Mutating an antibody Fv against a DUF5069 domain-containing protein from Cystobacterineae

Target (residues written without a prefix): MAKTREQKLFGAAVLKTSFQLRGALDSPAFKGIYPGVLRDLGIEDSDVDAFIEANRDAVEKAARGQP

Starting Fv (heavy chain H:, light chain L:, each numbered sequentially): VH: QVQLQQSGAELMKPGASVKISCKSTGYSITKLNMEWIKQRPGHGLEWIGEIDAGKGKINYNEKFKGKATFTADTSSNTAYMQLSSLTFEDSAVYYCAREDPEELSRVLDYWGQGTSVTVSS VL: DIVMTQSPSSLSASLGGRVTITCKASQDLFYHLGWYQHRPGKGPRLLIHYTKFLQPGIPSRFSGGGSGRDYSFNISNLEPEDIATYYCLQYNPGYTFGGGTKLEIK

The predicted pose of the binder on its target:
């Protein structure tokens, strides 16, 4: 089944939040992969930020590896 | 540079206990979690658990609770894993590995050379 | 518990060729997947983490991709030193290795 826009945003949001929680947004890994993730999903960073703000509890739970 | 040097091979009898050491050079074991991994022939790699020697926090894979015990000696910069009540299923190569410090990530960037434990009657 | 299914378990390829190895997870990993090379008598060597971030010093003929539950690893222009067993590792949450892929070069 193809991913919905919400599923795409959730995936990118969890990735960004996992780096954010560790203070690693300036890391080589984040800079090296995140722009490509956005491009592959066809979404913008501002859309991801808005999604994180609106869904913070669920995104942070997933970023910590909690079911 | 970073190096994890493990103790030598062990030949053990069933029911005994063994203690494997992992000495760090190039960084302090109080700064990064140390991970322990088991490799049985034909079974690939299995995560046993981790120790945060700086905070004294230990997490075991549920499968290895009661089998493995982690300790550390920060003055010698050495982590230890003890395996108790050995059976032939404990025959494996055991690795220590550290978390990657640059990303503050859970990925394992440096590994020890491995310690072979053979349990036979 | 997260199940990692790695395919194939073994493969054989020619020098200069290309191989693809896949790992499928029982749940979304959100890109928290790495690839390791394990040569006999040595500890595993990290090649890639966060799905496609190549470790410094690793040749660009190694690459990774995927998302969600489905991840892939490629080696192009195979060289004799690539004879090894390759493992994926998920690290969100805990650590779970794939079953490994033994690569031979004929």
């Amino acid at each position: 089944m193809a991913k919905t826009r919400e599923q795409k945003l959730f995936g990118a949001a969890v990735l960004k939040t996992s780096f954010q929680l560790r203070g690693a947004l300036d890391s080589p890994a984040f800079k090296g992969i995140y722009p490509g993730v956005l491009r592959d999903l066809g979404i913008e960073d501002s859309d991801v930020d808005a999604f994180i703000e609106a869904n913070r509890d669920a995104v942070e739970k997933a970023a910590r590896g909690q079911p | 540079q970073v190096q994890l040097q493990q103790s030598g091979a062990e030949l053990m009898k069933p029911g005994a206990s063994v203690k494997i050491s992992c000495k760090s050079t190039g960084y302090s074991i109080t700064k990064l979690n140390m991970e322990w991994i088991k490799q049985r022939p034909g079974h690939g790699l299995e995560w046993i658990g981790e120790i945060d020697a700086g905070k004294g926090k230990i997490n075991y894979n549920e499968k290895f609770k009661g089998k493995a015990t982690f300790t550390a000696d920060t003055s010698s910069n050495t982590a230890y894993m003890q395996l108790s009540s050995l059976t032939f299923e404990d025959s494996a190569v055991y690795y220590c590995a550290r978390e990657d410090p640059e990303e503050l990530s859970r990925v394992l960037d440096y590994w020890g050379q491995g310690t072979s434990v053979t349990v036979s009657s | 518990d997260i199940v990692m299914t790695q395919s194939p378990s073994s493969l054989s390829a020619s020098l200069g060729g290309r191989v693809t190895i896949t790992c499928k997870a029982s749940q979304d990993l959100f890109y928290h997947l790495g690839w390791y090379q394990h040569r006999p008598g040595k500890g595993p060597r990290l090649l890639i983490h966060y799905t496609k971030f190549l470790q410094p010093g690793i040749p660009s003929r190694f690459s990774g991709g995927g998302s969600g539950r489905d991840y892939s690893f490629n080696i192009s222009n195979l060289e004799p030193e690539d004879i090894a067993t390759y493992y994926c590792l998920q690290y969100n949450p805990g650590y779970t290795f794939g079953g490994g892929t033994k690569l031979e070069i004929k």

All structures here are computed, and every verdict on binding comes from those predictions rather than from measurement.

1. What happens when L:Y50D and L:K52R enter CDR-L2? Result: The pair is predicted to be severely damaging, leaving no reliable pose. L:Tyr50 lies against Phe19 and Ile33 and hydrogen-bonds to Arg22, while L:Lys52 touches Ile33 and forms a salt bridge with Asp40. Arginine keeps the positive charge, so aspartate on a hydrophobic patch is the likelier culprit. The starting Fv remains the working design.

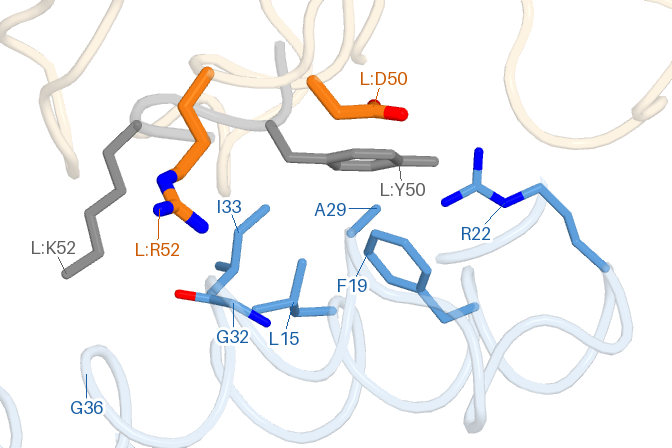
L:Y50D and L:K52R near Phe19, Arg22 and Ile33, with old side chains gray, new ones orange and target residues blue. Dashes in these pictures mark polar contacts in a single prediction; only those that persist from model to model count as bonds in the text.

2. How does a candidate with L:F30V and L:Y50I fare? Result: The modelled interaction gets far weaker, with no dependable placement. L:Phe30 in CDR-L1 covers Phe10, Gly11, Val14 and Ala62. Both replacements stay hydrophobic, but branched side chains probably cannot reproduce the broad faces of two rings.

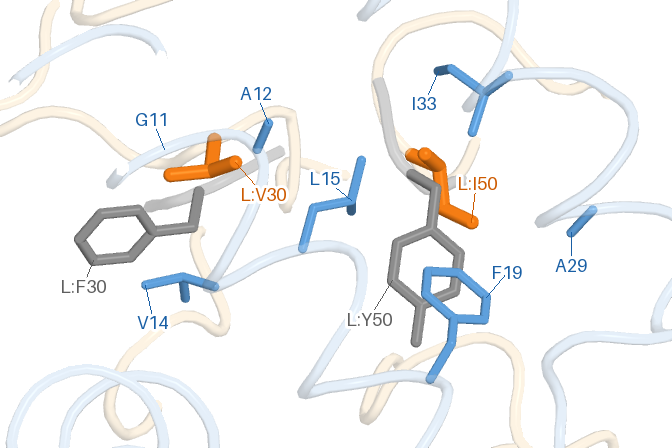
L:F30V and L:Y50I near Gly11, Val14, Phe19 and Ile33.

3. What follows from H:E103W in CDR-H3 with L:P93L in CDR-L3? Result: They are predicted to be very harmful, and the pose becomes uncertain. H:Glu103 hydrogen-bonds to Ser27 and the Ala29 backbone, which tryptophan is poorly equipped to do. L:Pro93 rests against Gly65, so either mutation could be responsible.

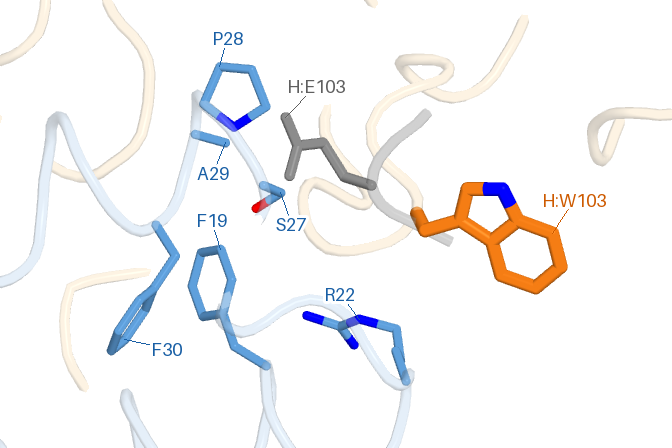
H:E103W near Ser27, Pro28 and Ala29.

4. What about L:P93D alone? Result: It is predicted to be highly damaging, with no trustworthy complex. Proline's one contact, with Gly65, hardly explains so large a loss. Its ring may hold CDR-L3 in shape, or a charge may be unwelcome here.

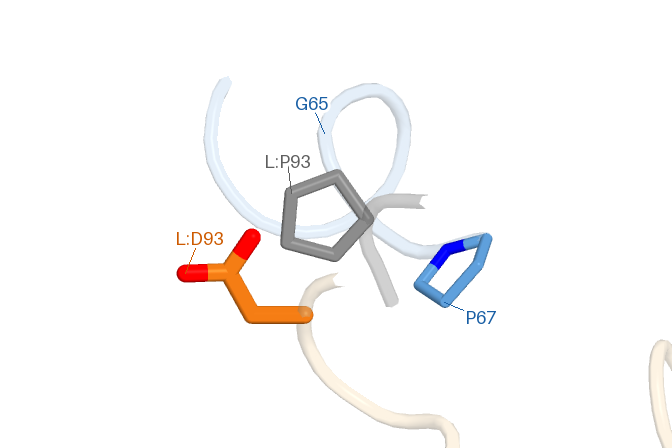
L:P93D near Gly65 and Pro67.

5. What is the effect of L:F30S with L:F53I? Result: The modelled interaction weakens sharply, and no convincing pose emerges. L:Phe53 in CDR-L2 spans Pro28, Ala29, Gly32 and Ile33. Like L:Phe30, it covers a helical surface containing glycine, where a flat ring can approach closely. Smaller side chains plausibly leave these surfaces exposed.

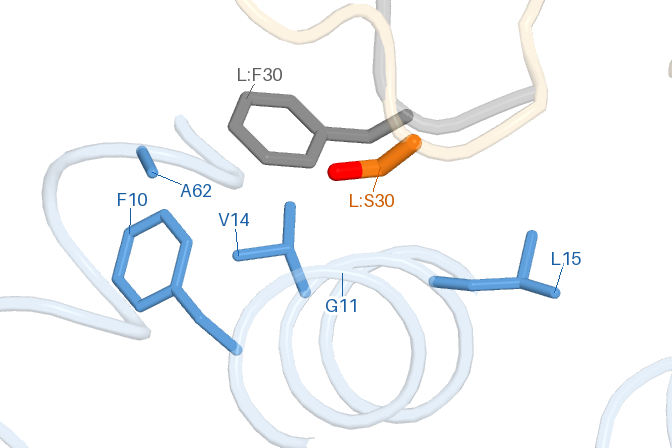
L:F30S near Phe10, Gly11, Val14 and Ala62.

6. How do the neighboring mutations L:F30Y and L:Y31L perform? Result: Together they are predicted to be very harmful, leaving the placement unresolved. The first adds only a hydroxyl, whereas the second removes a ring from Leu15 and Val37. This candidate alone cannot separate their effects.

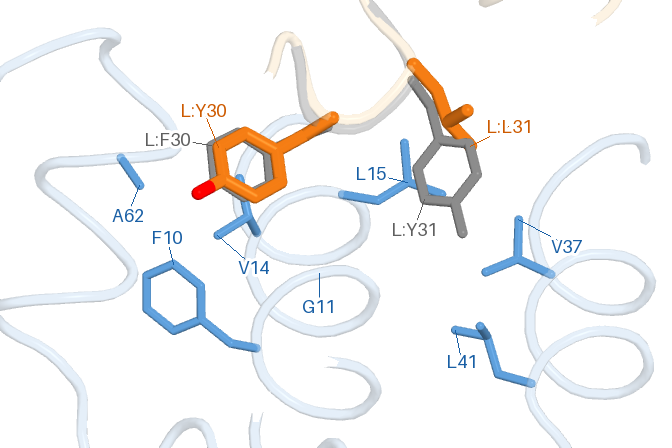
L:F30Y and L:Y31L near Phe10, Val14, Leu15 and Val37.

7. What does shortening a side chain with H:E103D do? Result: It is predicted to be tolerated, with essentially no change. Aspartate gives up Ser27 and Ala29, instead touching Arg22 and making a backbone hydrogen bond to it, while H:Leu104 loses its own such bond. The new contacts may offset the lost ones. The working design keeps glutamate.

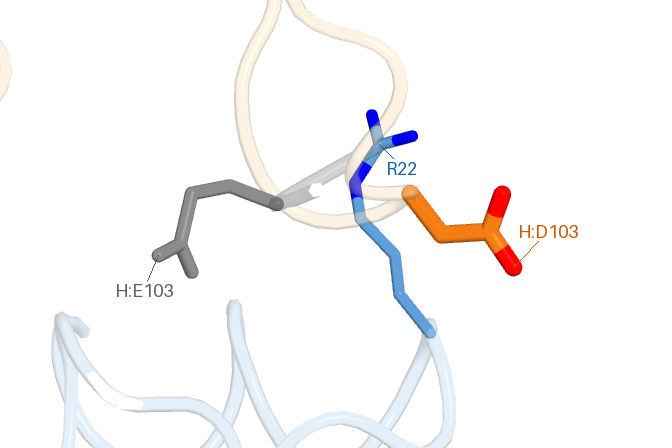
H:E103D near Arg22, with the old binder laid onto the new pose.

8. How does H:E103M fare alongside L:P93V? Result: The modelled interaction becomes much weaker, without a credible pose. Methionine has glutamate's reach but lacks its carboxylate for bonding to Ser27 and Ala29. Valine also displaces the proline beside Gly65, so blame cannot be assigned.

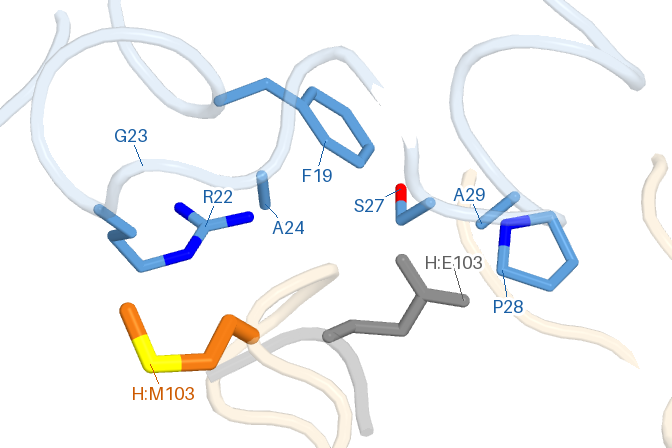
H:E103M near Arg22, Ser27 and Ala29, with the variant laid onto the earlier design's pose.

9. What comes of two new aspartates, H:S105D and L:Y31D? Result: They are predicted to be severely damaging, and the Fv finds no clear position. H:Ser105 only grazes Arg22. An acid might suit that neighbor, but replacing L:Tyr31 puts charge against hydrophobic Leu15 and Val37, which is probably costly.

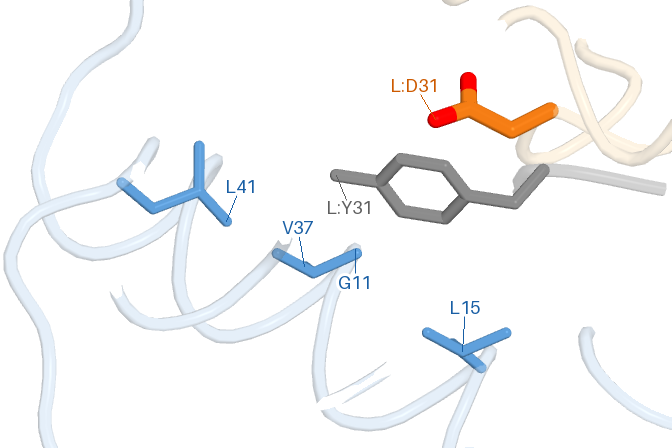
L:Y31D near Leu15, Val37 and Leu41.

10. What happens with H:E102V and L:Y31P? Result: This candidate is predicted to be very harmful, again lacking a reliable pose. H:Glu102 has no consistent target contact to lose. Proline removes the ring against Leu15 and Val37 and constrains the backbone, making L:Y31P the more obvious suspect.

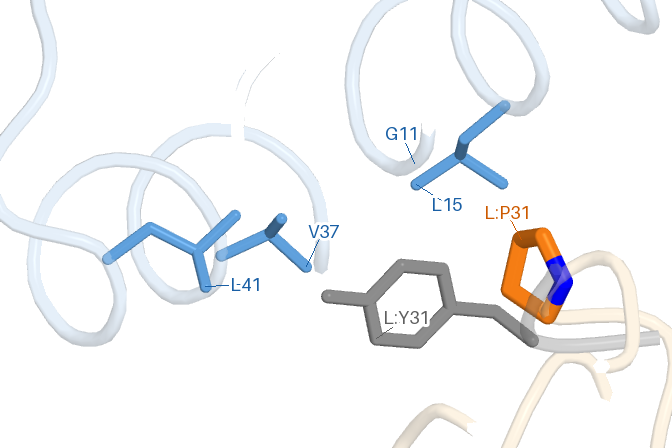
L:Y31P near Leu15 and Val37, with the variant laid onto the earlier design's pose.

11. What about H:L104Q with L:F30Y? Result: The pair is predicted to be advantageous and becomes the working design. H:Gln104 retains leucine's contact and backbone hydrogen bond with Arg22, and its polar amide may suit that charged neighbor. L:Tyr30 still covers Phe10, Gly11 and Val14, though not Ala62. The contacts do not explain the gain, but tyrosine's acceptance here points toward L:Y31L as the trouble in candidate 6.

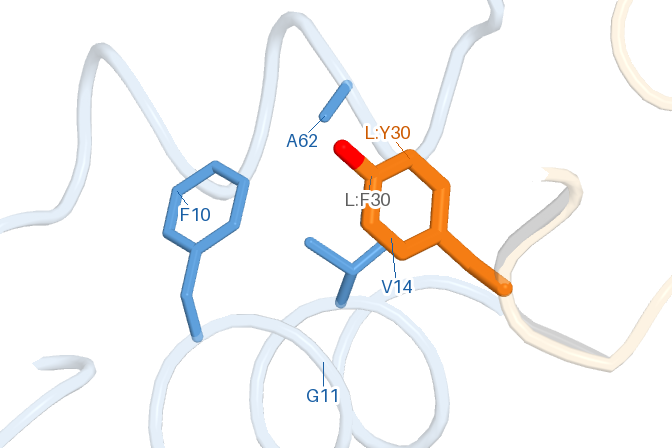
L:F30Y near Phe10, Gly11, Val14 and Ala62.

12. What does L:L29V in CDR-L1 do? Result: The modelled interaction gets stronger, and the mutation is carried forward. Neither leucine nor valine makes lasting contact with the target. The effect is presumably indirect, perhaps adjusting how the loop presents L:Tyr30 and L:Tyr31.

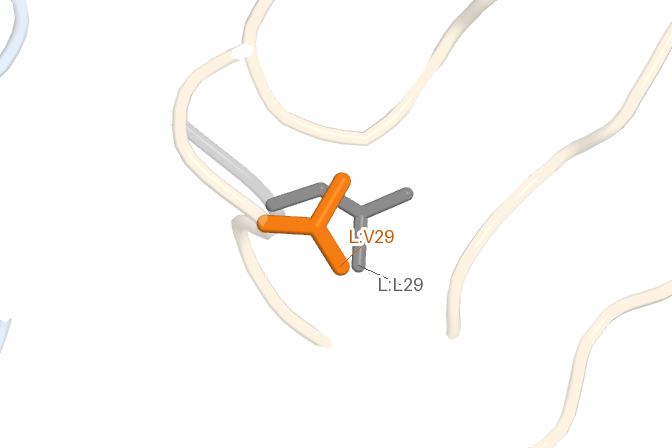
L:L29V, with no target residue close enough to be drawn.

13. How does CDR-H3 respond to H:P101L and H:S105G? Result: The combination is predicted to be helpful and joins the working design. Position H:101 stays clear of the target and H:105 still only brushes Arg22. Elsewhere, H:Glu102 gains contact with Pro28, and H:Arg106 gains hydrogen bonds to Ser18 and the Ala63 backbone. H:Gln104 loses its packing against Arg22, and L:Tyr50 a contact with Leu15. Removing proline and adding glycine may let the loop settle differently.

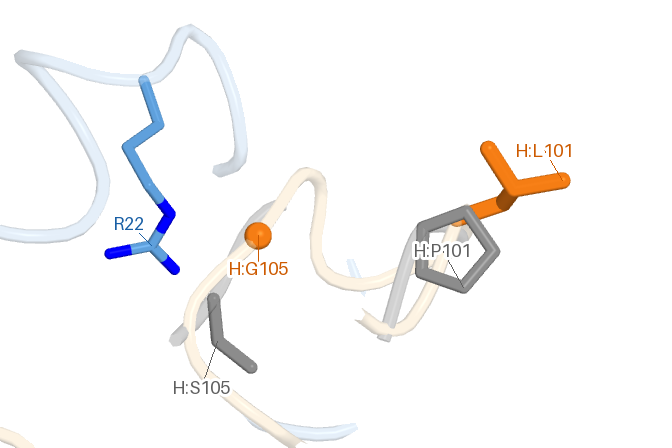
H:S105G and H:P101L, with Arg22 drawn.

14. What follows from L:Y50L and L:F53V? Result: They are predicted to be strongly damaging. L:Leu50 keeps tyrosine's contacts with Phe19, Ala29 and Ile33 but cannot hydrogen-bond to Arg22. L:Val53 reaches only Gly32 and Ile33, giving up Pro28 and Ala29. H:Glu102 also loses Pro28, and H:Glu103 its bonds to Arg22 and Ser27, suggesting that these rings help seat CDR-H3.

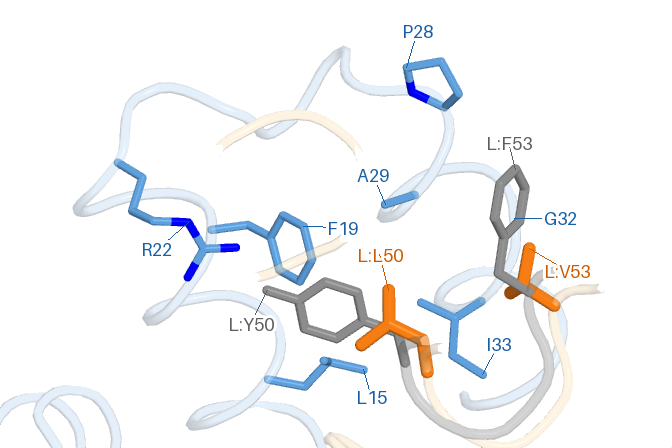
L:Y50L and L:F53V near Phe19, Pro28, Ala29 and Ile33.

15. How does H:E102D perform with L:Y30S? Result: The modelled interaction gets far weaker. The shorter H:Asp102 leaves Pro28 and only skims Ser27. L:Tyr30 by now reaches Ala62 as well as Phe10, and serine loses both, keeping Gly11 and Val14. L:Tyr31 picks up Gly11 and L:Tyr50 trades Ala29 for Leu15, apparently without making up for the lost coverage.

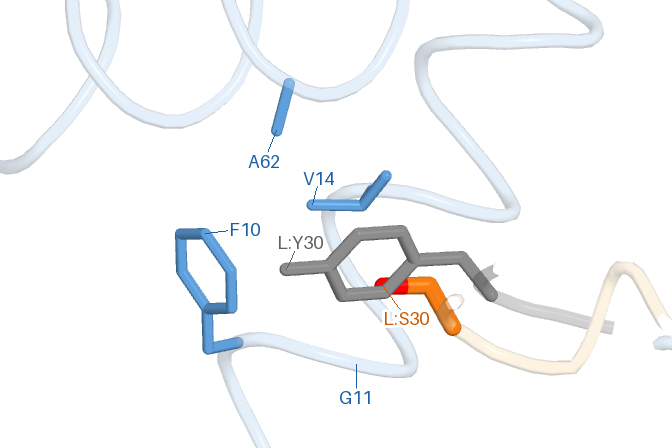
L:Y30S near Phe10, Gly11, Val14 and Ala62.

16. What is the effect of L:Y50F with L:N92H? Result: The pair is predicted to be advantageous and is kept. L:Phe50 still covers Phe19, Ala29 and Ile33 without bonding to Arg22, so the ring seems to matter more than the hydroxyl. In CDR-L3, L:His92 preserves asparagine's hydrogen bond to the Ala62 backbone and replaces the one to Gly65 with packing against Ala63 and Gly65. H:Gln104 loses its backbone bond to Arg22. Neither mutation can be credited alone.

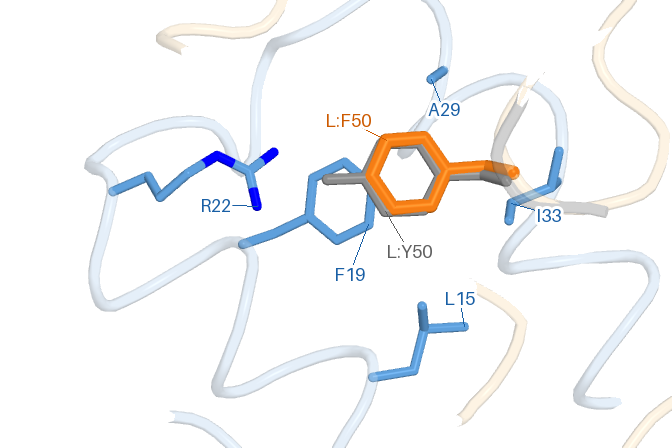
L:Y50F near Phe19, Arg22, Ala29 and Ile33.

17. What does adding a hydroxyl through L:F53Y do? Result: It is predicted to be very harmful. Tyrosine touches the same Pro28, Ala29, Gly32 and Ile33, and the only loss is between L:Phe50 and Ala29. That scarcely accounts for the drop, though the hydroxyl may crowd the site or lack a partner.

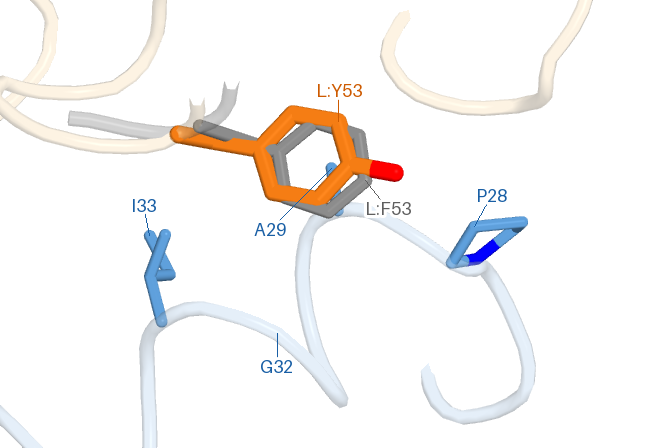
L:F53Y near Pro28, Ala29, Gly32 and Ile33.

18. What happens when H:E103Q swaps an acid for an amide? Result: The modelled interaction becomes much weaker. Glutamate bonds to Arg22, Ser27 and Ala29, whereas glutamine holds no persistent contact. H:Glu102 also loses Pro28, H:Gln104 loses Ala24, and H:Arg106 loses its bond to Ser18. Since aspartate is tolerated in candidate 7, negative charge appears to be what anchors this loop.

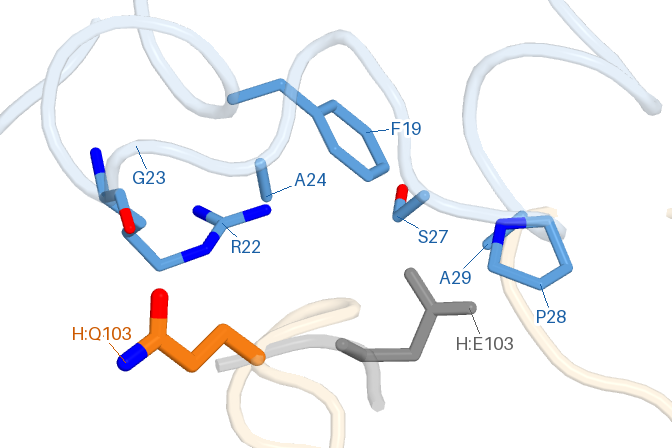
H:E103Q near Arg22, Ser27 and Ala29.

The best design is candidate 16, carrying H:P101L, H:L104Q, H:S105G, L:L29V, L:F30Y, L:Y50F and L:N92H. Its modelled interface is confident, and it is predicted to bind far better than the start.

Final sequence: VH: QVQLQQSGAELMKPGASVKISCKSTGYSITKLNMEWIKQRPGHGLEWIGEIDAGKGKINYNEKFKGKATFTADTSSNTAYMQLSSLTFEDSAVYYCAREDLEEQGRVLDYWGQGTSVTVSS VL: DIVMTQSPSSLSASLGGRVTITCKASQDVYYHLGWYQHRPGKGPRLLIHFTKFLQPGIPSRFSGGGSGRDYSFNISNLEPEDIATYYCLQYHPGYTFGGGTKLEIK

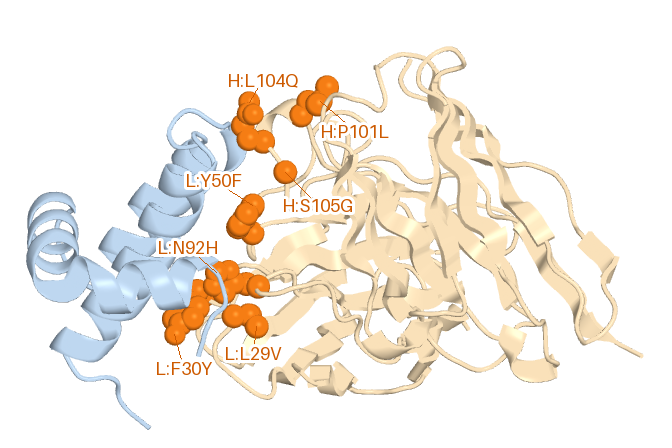
The final complex, with the target pale blue, the binder pale orange and side chains that differ from the start as orange spheres.

Against this target, the predictions favor light-chain rings over the hydrophobic helical surfaces: tyrosine or phenylalanine at L:30 over Phe10, Gly11 and Val14, tyrosine at L:31 against Leu15 and Val37, phenylalanine or tyrosine at L:50 against Phe19 and Ile33, and specifically phenylalanine at L:53 across Pro28, Ala29, Gly32 and Ile33. They also favor an acid at H:103 near Arg22 and Ser27, and proline at L:93 beside Gly65.

The best model adds polar support from L:Lys52 to Asp40, from L:His32 and H:Arg106 to Ser18, and from L:His92 to the Ala62 backbone, although none is tested alone. Loop positions that do not touch the target, such as L:29, can also improve predicted binding. The predictions argue against neutralizing H:103, replacing L:Pro93 or adding a hydroxyl at L:53. They also disfavor trading the rings for smaller, aliphatic or charged side chains, though that evidence comes from paired mutations.